Researcher: The target is a LytTR family transcriptional regulator DNA-binding domain-containing protein from Emticicia.

Target sequence: MEANLTIENTLVHVGGRKKLPTRNIINMDADENYTIITMNTGQKIIVATTLKKIEAKVTDFKNFVRVNKSTILNTDYARLHENTFVLPDKRVVEFSRRKWKKFQTTIAQQAS

Starting minibinder: PPLSPEERQRLQLQALVIYIKYLGPDDGDDAAAGDDGWNDDDNGQTTTATRRRYRRIFLELIRRLLA

In silico complex, binder last:
């Protein structure tokens, strides 16, 4: 077994016996009992695995974050604009306004 | 030295991600519109030591952003 010497071989099990390279995943969206995975090629892959189960598999990667009930983002592809994440296909995903305000307050309190 | 715009964006995003994953308060009390109560079955408990470590990292990121 090769040690993890190349980042390119980092795979995640997403269900349906599929392993996907984490660096090529842009985002994942819940659709009832399925998850729709958008790859950086534009390909969409549908797996019969809930977003909650996939979240548990990607939680150890710093770049994957669940931003709402229906979406996990790879932050390597996202730009932050106010309380929103902008994806390469121009889709906008809104982060909670309440949690965003708390985050901003936390930053402001550090500016003593 | 001042942060470039690209460095600033990267640090802001890193700080937000740490906040969401490790420091964010409130998995259980988020009833506001646009703040869906996700992950209700497992609120994931971070150890006190882990939370303290990420708070230190978070504060250093904020210091760089505010300098």
């Amino acid at each position: 077994m090769e040690a993890n010497l190349t980042i390119e071989n980092t795979l995640v099990h997403v269900g349906g016996r599929k392993k996907l390279p984490t660096r090529n995943i842009i985002n994942m969206d819940a659709d009832e009992n399925y998850t729709i995975i958008t790859m950086n090629t534009g390909q969409k892959i549908i797996v019969a695995t809930t977003l909650k189960k996939i979240e548990a598999k990607v939680t150890d990667f710093k770049n994957f974050v669940r931003v709402n009930k229906s979406t996990i983002l790879n932050t390597d592809y996202a730009r932050l604009h106010e309380n929103t994440f902008v994806l390469p296909d121009k889709r906008v995903v809104e982060f909670s306004r309440r949690k965003w305000k708390k985050f901003q307050t936390t930053i402001a309190q550090q500016a003593s | 030295p001042p942060l470039s715009p690209e460095e600033r964006q990267r640090l802001q995003l890193q700080a937000l991600v740490i906040y969401i994953k490790y420091l964010g308060p409130d998995d259980g009390d988020d009833a506001a519109a646009g703040d869906d109560g996700w992950n209700d079955d497992d609120n994931g408990q971070t150890t006190t030591a882990t939370r303290r470590r990420y708070r230190r990292i978070f504060l250093e990121l904020i210091r760089r952003l505010l300098a």

Modeller: All the structures and outcomes here are computed, and none is measured in an experiment.

Researcher: The first candidate changes the binder's first helix: L to V at position 13, L to H at 16 and V to L at 17. What happens?

Modeller: Binding is predicted to weaken greatly, and no reliable pose emerges. Binder L16 normally nestles among target L80, F85, F95, W100 and F103, with L13 and V17 against target T75. Polar histidine may suit that greasy patch poorly, though any of these mutations could contribute.

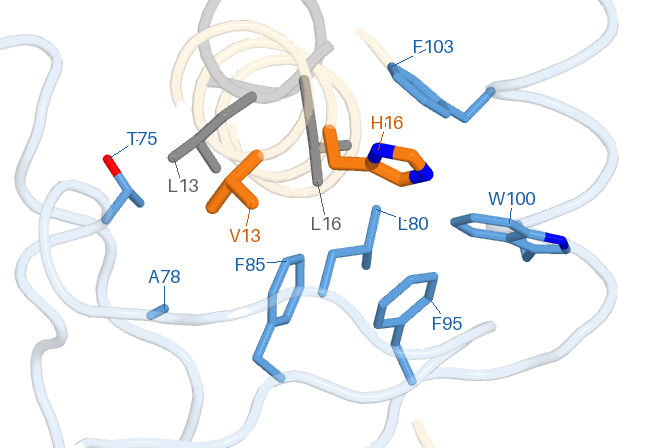
Mutations at 13 and 16 near target F85, F95 and W100, with old side chains gray, new ones orange and target residues blue. The close-ups each come from a single predicted structure, whose polar contacts are dashed; the discussion ignores those that don't recur across predictions.

Researcher: And Y to K at 19, I to F at 20, D to Y at 36 and N to G at 39?

Modeller: These are predicted to be very damaging, leaving the pose uncertain. Originally, Y19 lies against target F103, and I20 against target V65 and F95. Lysine removes an aromatic face, while phenylalanine may crowd its site.

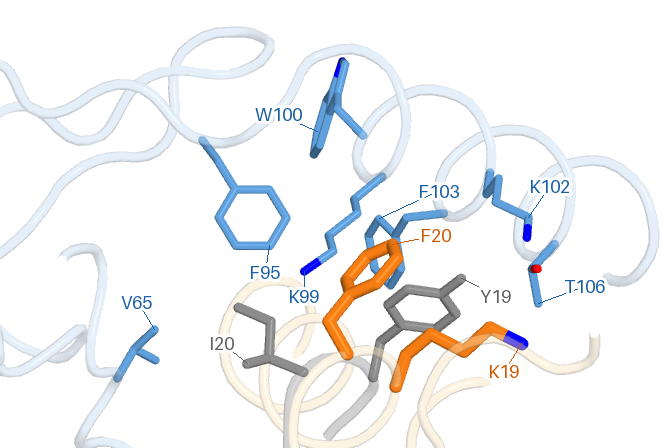
Mutations at 19 and 20 near target V65, F95 and F103.

Researcher: What about L to Q at 23, D to A at 26, N to D at 43 and G to A at 44?

Modeller: They are predicted to be tolerated, without gain. Only D26 had a lasting contact, a salt bridge to target K102, which appears dispensable.

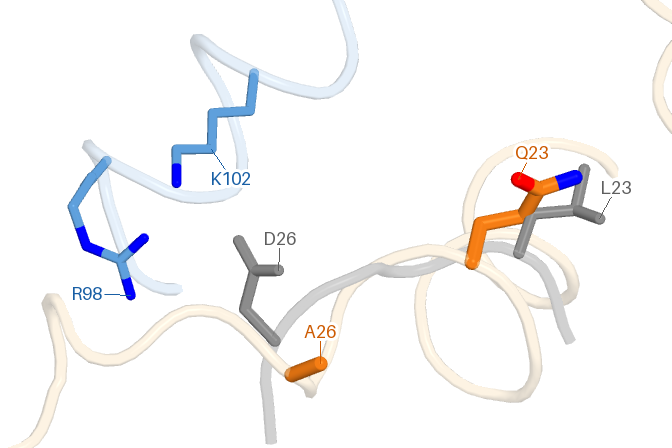
Mutations at 23 and 26 near target R98 and K102.

Researcher: Suppose we take I to E at 20, D to E at 29, G to A at 37 and D to M at 42.

Modeller: Predicted binding weakens, with no dependable pose. The loop residues hardly engaged the target, so the likelier cause is a charge replacing I20 against hydrophobic target V65 and F95.

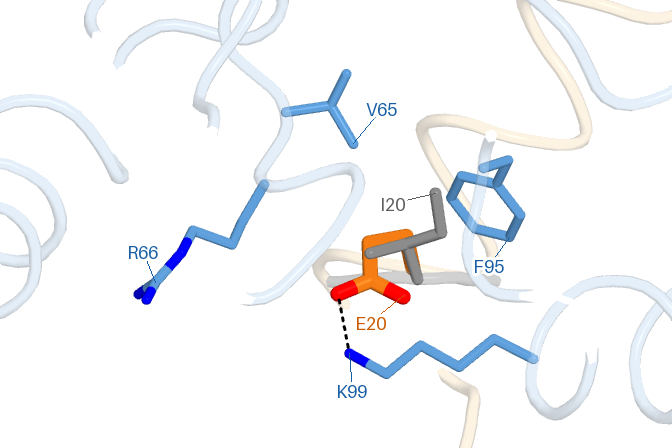
I to E at 20 near target V65 and F95.

Researcher: How about Q to T at 12 and A to V at 15?

Modeller: Predicted binding is essentially unchanged. T12 reaches target L80, and V15 keeps alanine's contact with target F103, although binder F58 loses its own contact there.

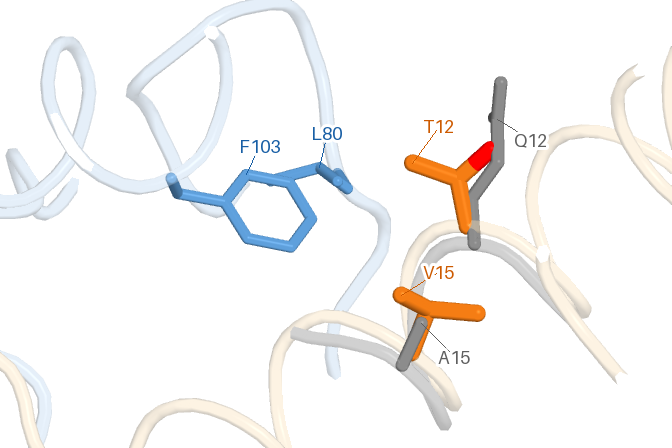
Mutations at 12 and 15 beside target L80 and F103.

Researcher: And V to D at 17 with D to W at 41?

Modeller: That pair is predicted to weaken binding severely, and the binder finds no convincing placement. Aspartate puts charge where V17 rested on target T75, and tryptophan cannot make D41's salt bridge to target K52.

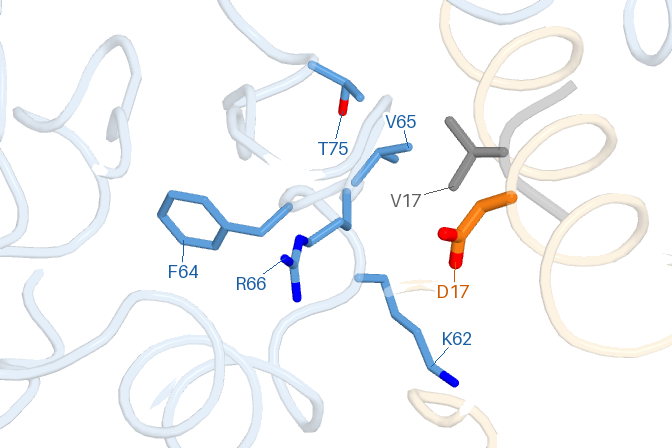
V to D at 17 near target V65 and T75.

Researcher: In the loop, what do D to N at 30, A to I at 33 and N to D at 39 do?

Modeller: They are predicted to be neutral. None of these positions holds the target steadily before or after, and N30 merely grazes target R98.

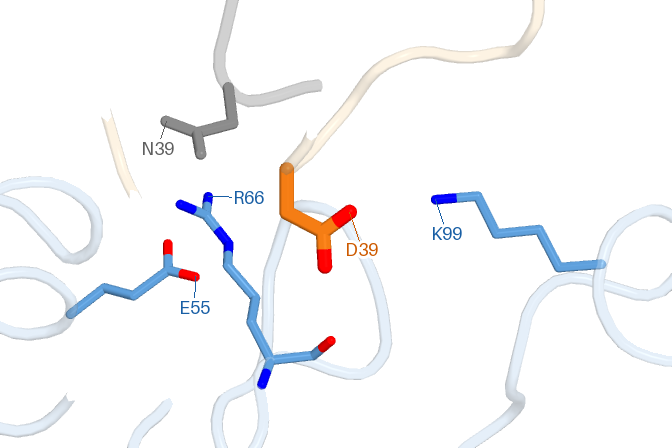
N to D at 39 near target R66 and K99, with the old binder overlaid on the new pose.

Researcher: Consider L to E at 13, I to V at 20 and D to E at 36.

Modeller: This candidate is predicted to be damaging. E13 hydrogen-bonds to the backbone of target L80 but gives up leucine's packing on target T75 and F85. The shorter V20 keeps target V65 and loses F95. The new bond probably cannot repay the lost packing.

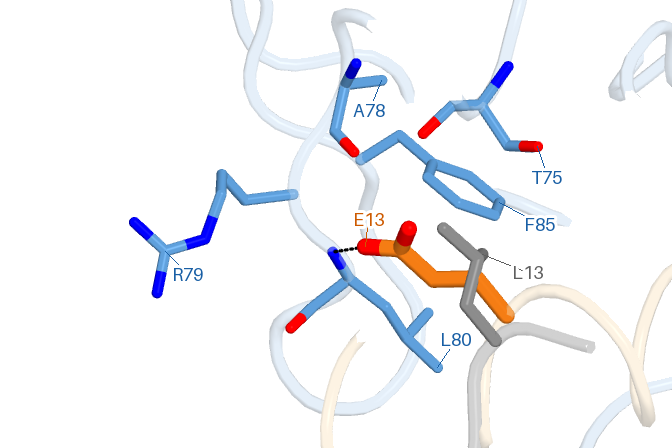
L to E at 13 near target T75, L80 and F85.

Researcher: What about A to S at 15, Y to F at 19, D to A at 26 and N to D at 39?

Modeller: The set is predicted to be tolerated, with no improvement. S15 and F19 both stay on target F103, suggesting that the tyrosine hydroxyl is unnecessary. The salt bridge to target K102 disappears, while F19 packs against that lysine and D39 gains a backbone hydrogen bond with target K52.

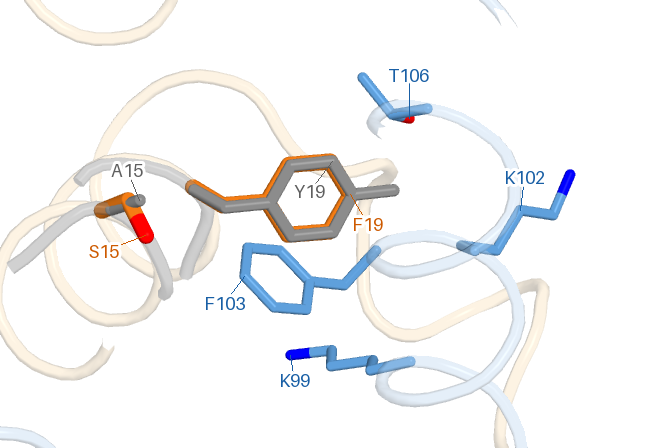
Mutations at 15 and 19 near target K102 and F103.

Researcher: And D to P at 35, F to Y at 58 and I to L at 62?

Modeller: Binding is predicted to weaken. Proline drops D35's hydrogen bond to target S96 and may restrict the loop. In the second helix, both replacements keep their partners and Y58 adds a hydrogen bond to target T106, so contacts there don't explain the decline.

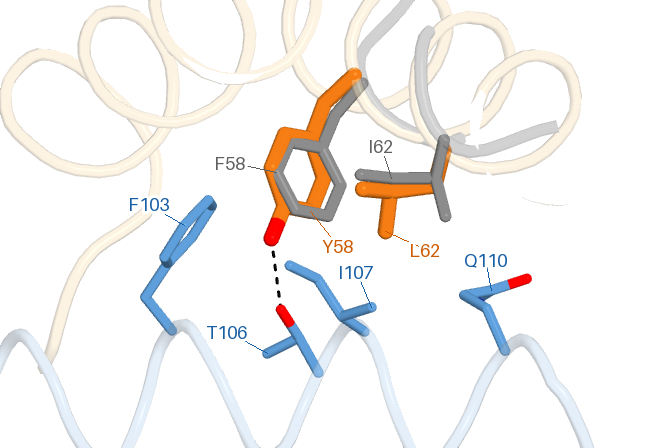
Mutations at 58 and 62 facing target F103, T106, I107 and Q110.

Researcher: How do Q to R at 9, L to F at 13 and L to V at 16 fare?

Modeller: Predicted binding holds level, so the starting design remains the current lead. The pose shifts, and position 9 loses its hydrogen bond to target R79. V16 no longer reaches target F85 or W100, but F13 spreads across target T75, A78, R79, L80 and F85, perhaps compensating.

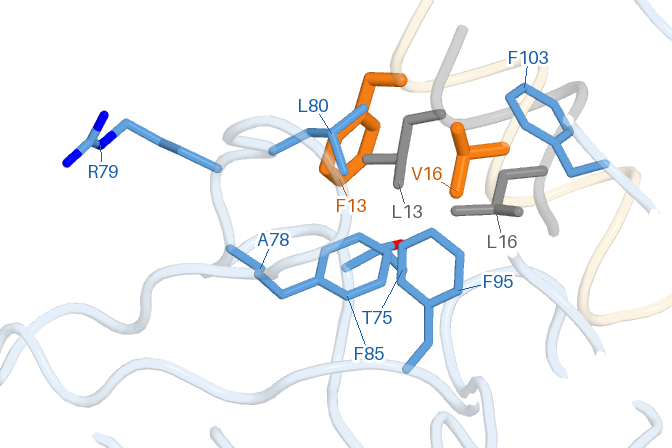
Mutations at 13 and 16 near target L80, F85 and F95.

Researcher: What of G to A at 24, D to G at 26, D to N at 41 and L to N at 66?

Modeller: Together they are predicted to strengthen binding, and this becomes the current lead. A24 gains packing on target K99, N66 stays against target A111, and binder K21 now touches target V65. The gain comes despite losing the salt bridges to target K102 and K52, and no single mutation can claim it.

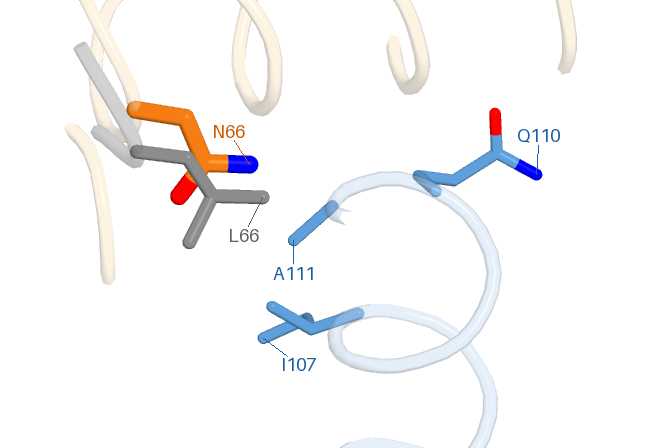
L to N at 66 near target I107, Q110 and A111.

Researcher: From there, G to A at 44 and I to A at 62?

Modeller: These are predicted to be highly advantageous and are both carried forward. A62 still touches target I107 and Q110, while binder F58 now reaches I107 and N66 hydrogen-bonds to its backbone. The smaller side chain may let the helices settle closer. A44 has no lasting contact, though its contribution can't be excluded.

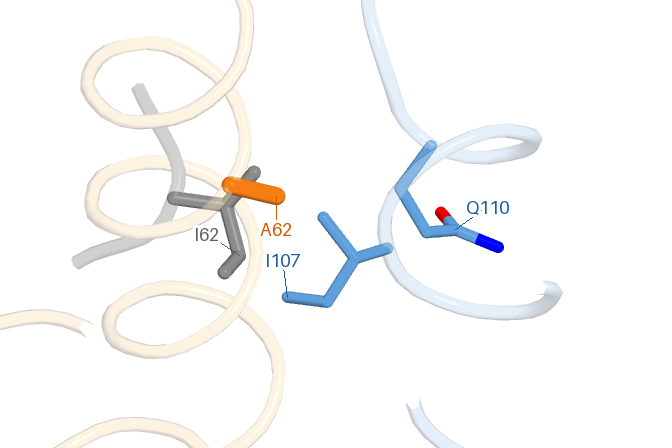
I to A at 62 facing target I107 and Q110.

Researcher: What about Q to D at 9, V to D at 17 and A to R at 62?

Modeller: Predicted binding weakens drastically, with no trustworthy pose. In the current lead, V17 packs on target V65 and T75, and A62 on target I107 and Q110. Charge at the former or bulk at the latter could disrupt the fit.

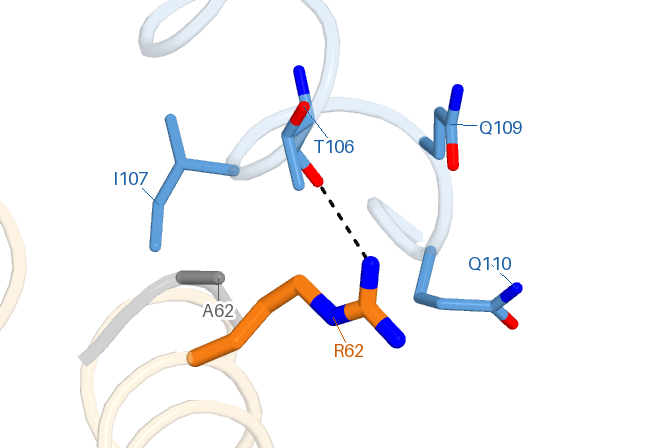
A to R at 62 near target I107 and Q110.

Researcher: And N to L at 39, N to E at 43 and T to S at 47?

Modeller: This candidate is predicted to strengthen binding and becomes the current lead. L39 packs on target K99, which asparagine only brushed, plausibly using lysine's hydrocarbon stem. Binder D27 gains a salt bridge to K99, and D36 a hydrogen bond to target S96. E43 and S47 make no steady contact but might influence the loop's shape.

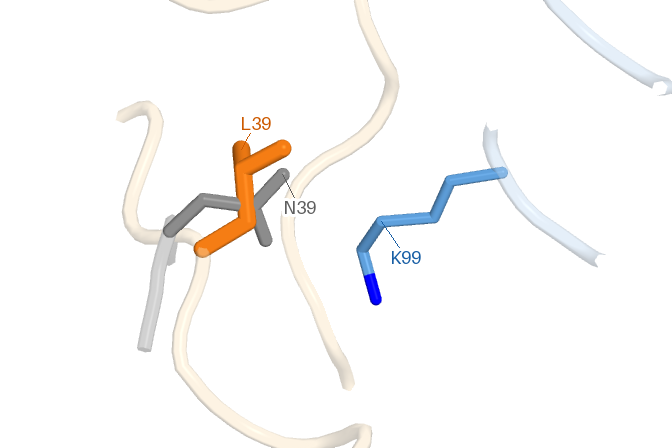
N to L at 39 beside target K99.

Researcher: How about G to Y at 34 and W to E at 38?

Modeller: They are predicted to be damaging. W38 lay across target R66, V67, N68, K69, F95 and K99, and glutamate keeps none of this, probably lacking the broad ring surface needed. Y34 also loses glycine's backbone hydrogen bond with target K69.

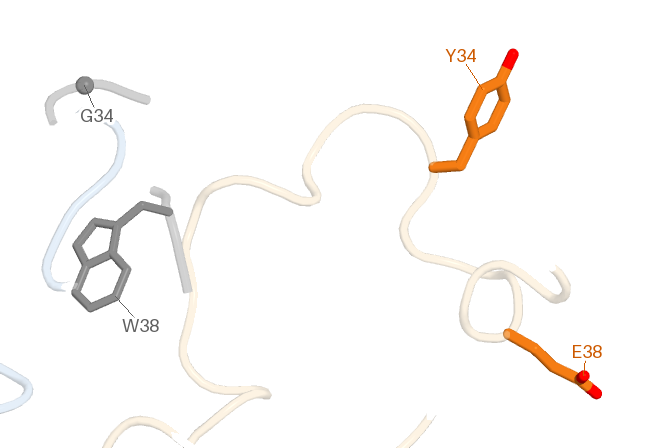
Mutations at 34 and 38, with the old binder overlaid on the new pose and no target residue close enough to draw.

Researcher: Take V to Y at 17, D to L at 27 and D to R at 36.

Modeller: Binding is predicted to weaken sharply. D27 loses its salt bridge to target K99, and R36 forfeits aspartate's bonds to target S96, R98 and K99, presumably repelled by the positive charge. Y17 hydrogen-bonds to target T59, but the pose shifts and binder K21 lets go of the target backbone at F61 and F64.

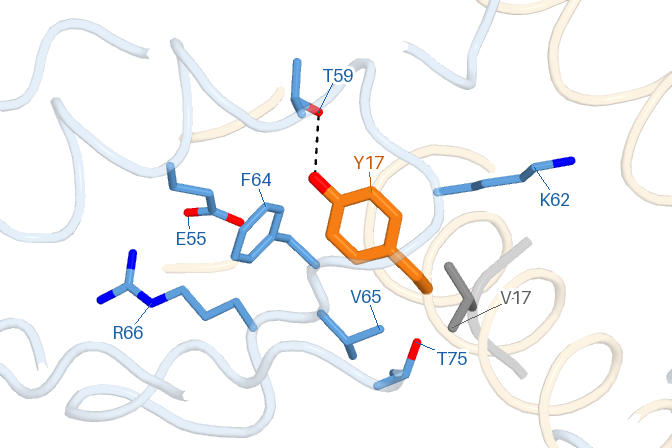
V to Y at 17 near target T59, F64 and V65.

Researcher: What about L to F at 16 and L to E at 59?

Modeller: The pair is predicted to be damaging. F16 stays in the aromatic patch, trading target L80 for V65 and V67, while E59 still touches target Q110. The ring may fit less well, but the contacts give no clear explanation.

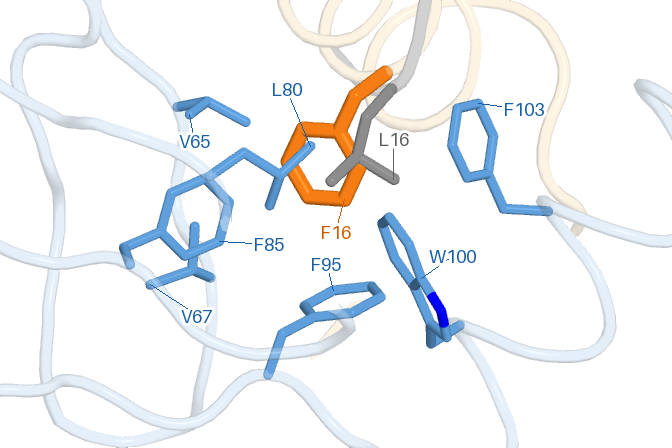
L to F at 16 among target V65, F85, F95, W100 and F103.

Researcher: And L to I at 65 with N to D at 66?

Modeller: These are predicted to be tolerated without benefit, so the current lead stands. Position 65 still only skims target I107. D66 stays on target A111 but, lacking asparagine's amide donor, loses the hydrogen bond to I107's backbone.

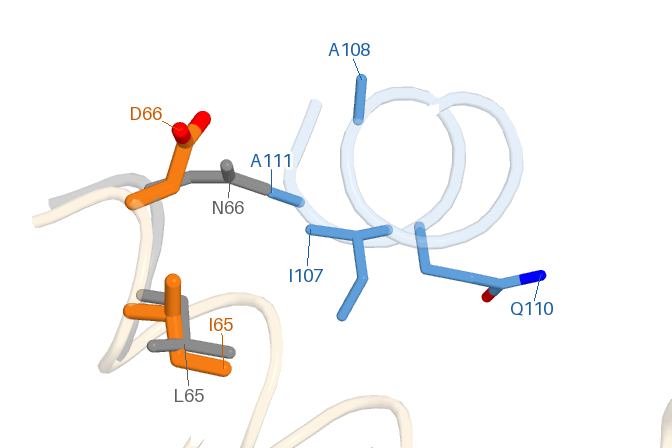
Mutations at 65 and 66 near target I107 and A111.

Researcher: Which design is best overall?

Modeller: The one carrying A24, G26, L39, N41, E43, A44, S47, A62 and N66. It is predicted to bind far better than the start, with a confidently modelled interface.

Its sequence: PPLSPEERQRLQLQALVIYIKYLAPGDGDDAAAGDDGWLDNDEAQTSTATRRRYRRIFLELARRLNA

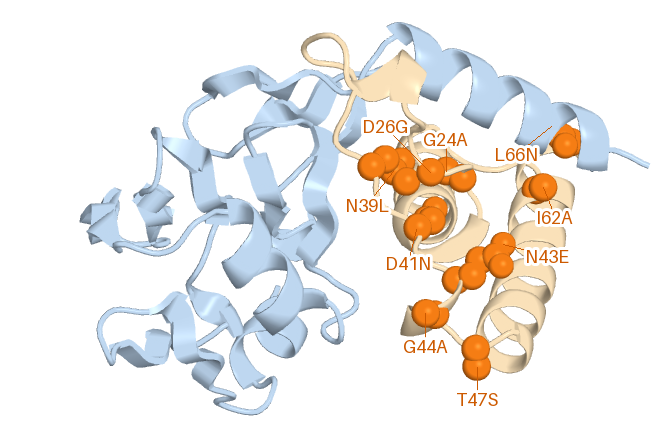
The final complex, with the target pale blue, the binder pale orange and side chains that differ from the start as orange spheres.

Researcher: So what does this target want from a binder?

Modeller: Most mutations come in groups, so individual preferences are inferences. The predictions favor hydrophobic L13, L16 and I20 on the first helix, covering the target patch around V65, L80, F85 and F95, with an aromatic residue at 19 against target F103. Binder K21 supplies hydrogen bonds to the target backbone. Valine looks safest at 17, since every candidate replacing it fares much worse.

In the loop, they favor W38 across target R66 to K69, L39 against target K99, and acidic D27 and D36 facing the basic R98 and K99 region. On the second helix, they favor F58 and a small residue at 62 against target I107.

They disfavor charge at binder positions 13, 17 and 20, bulk at 62, losing the tryptophan at 38, and positive charge at 36.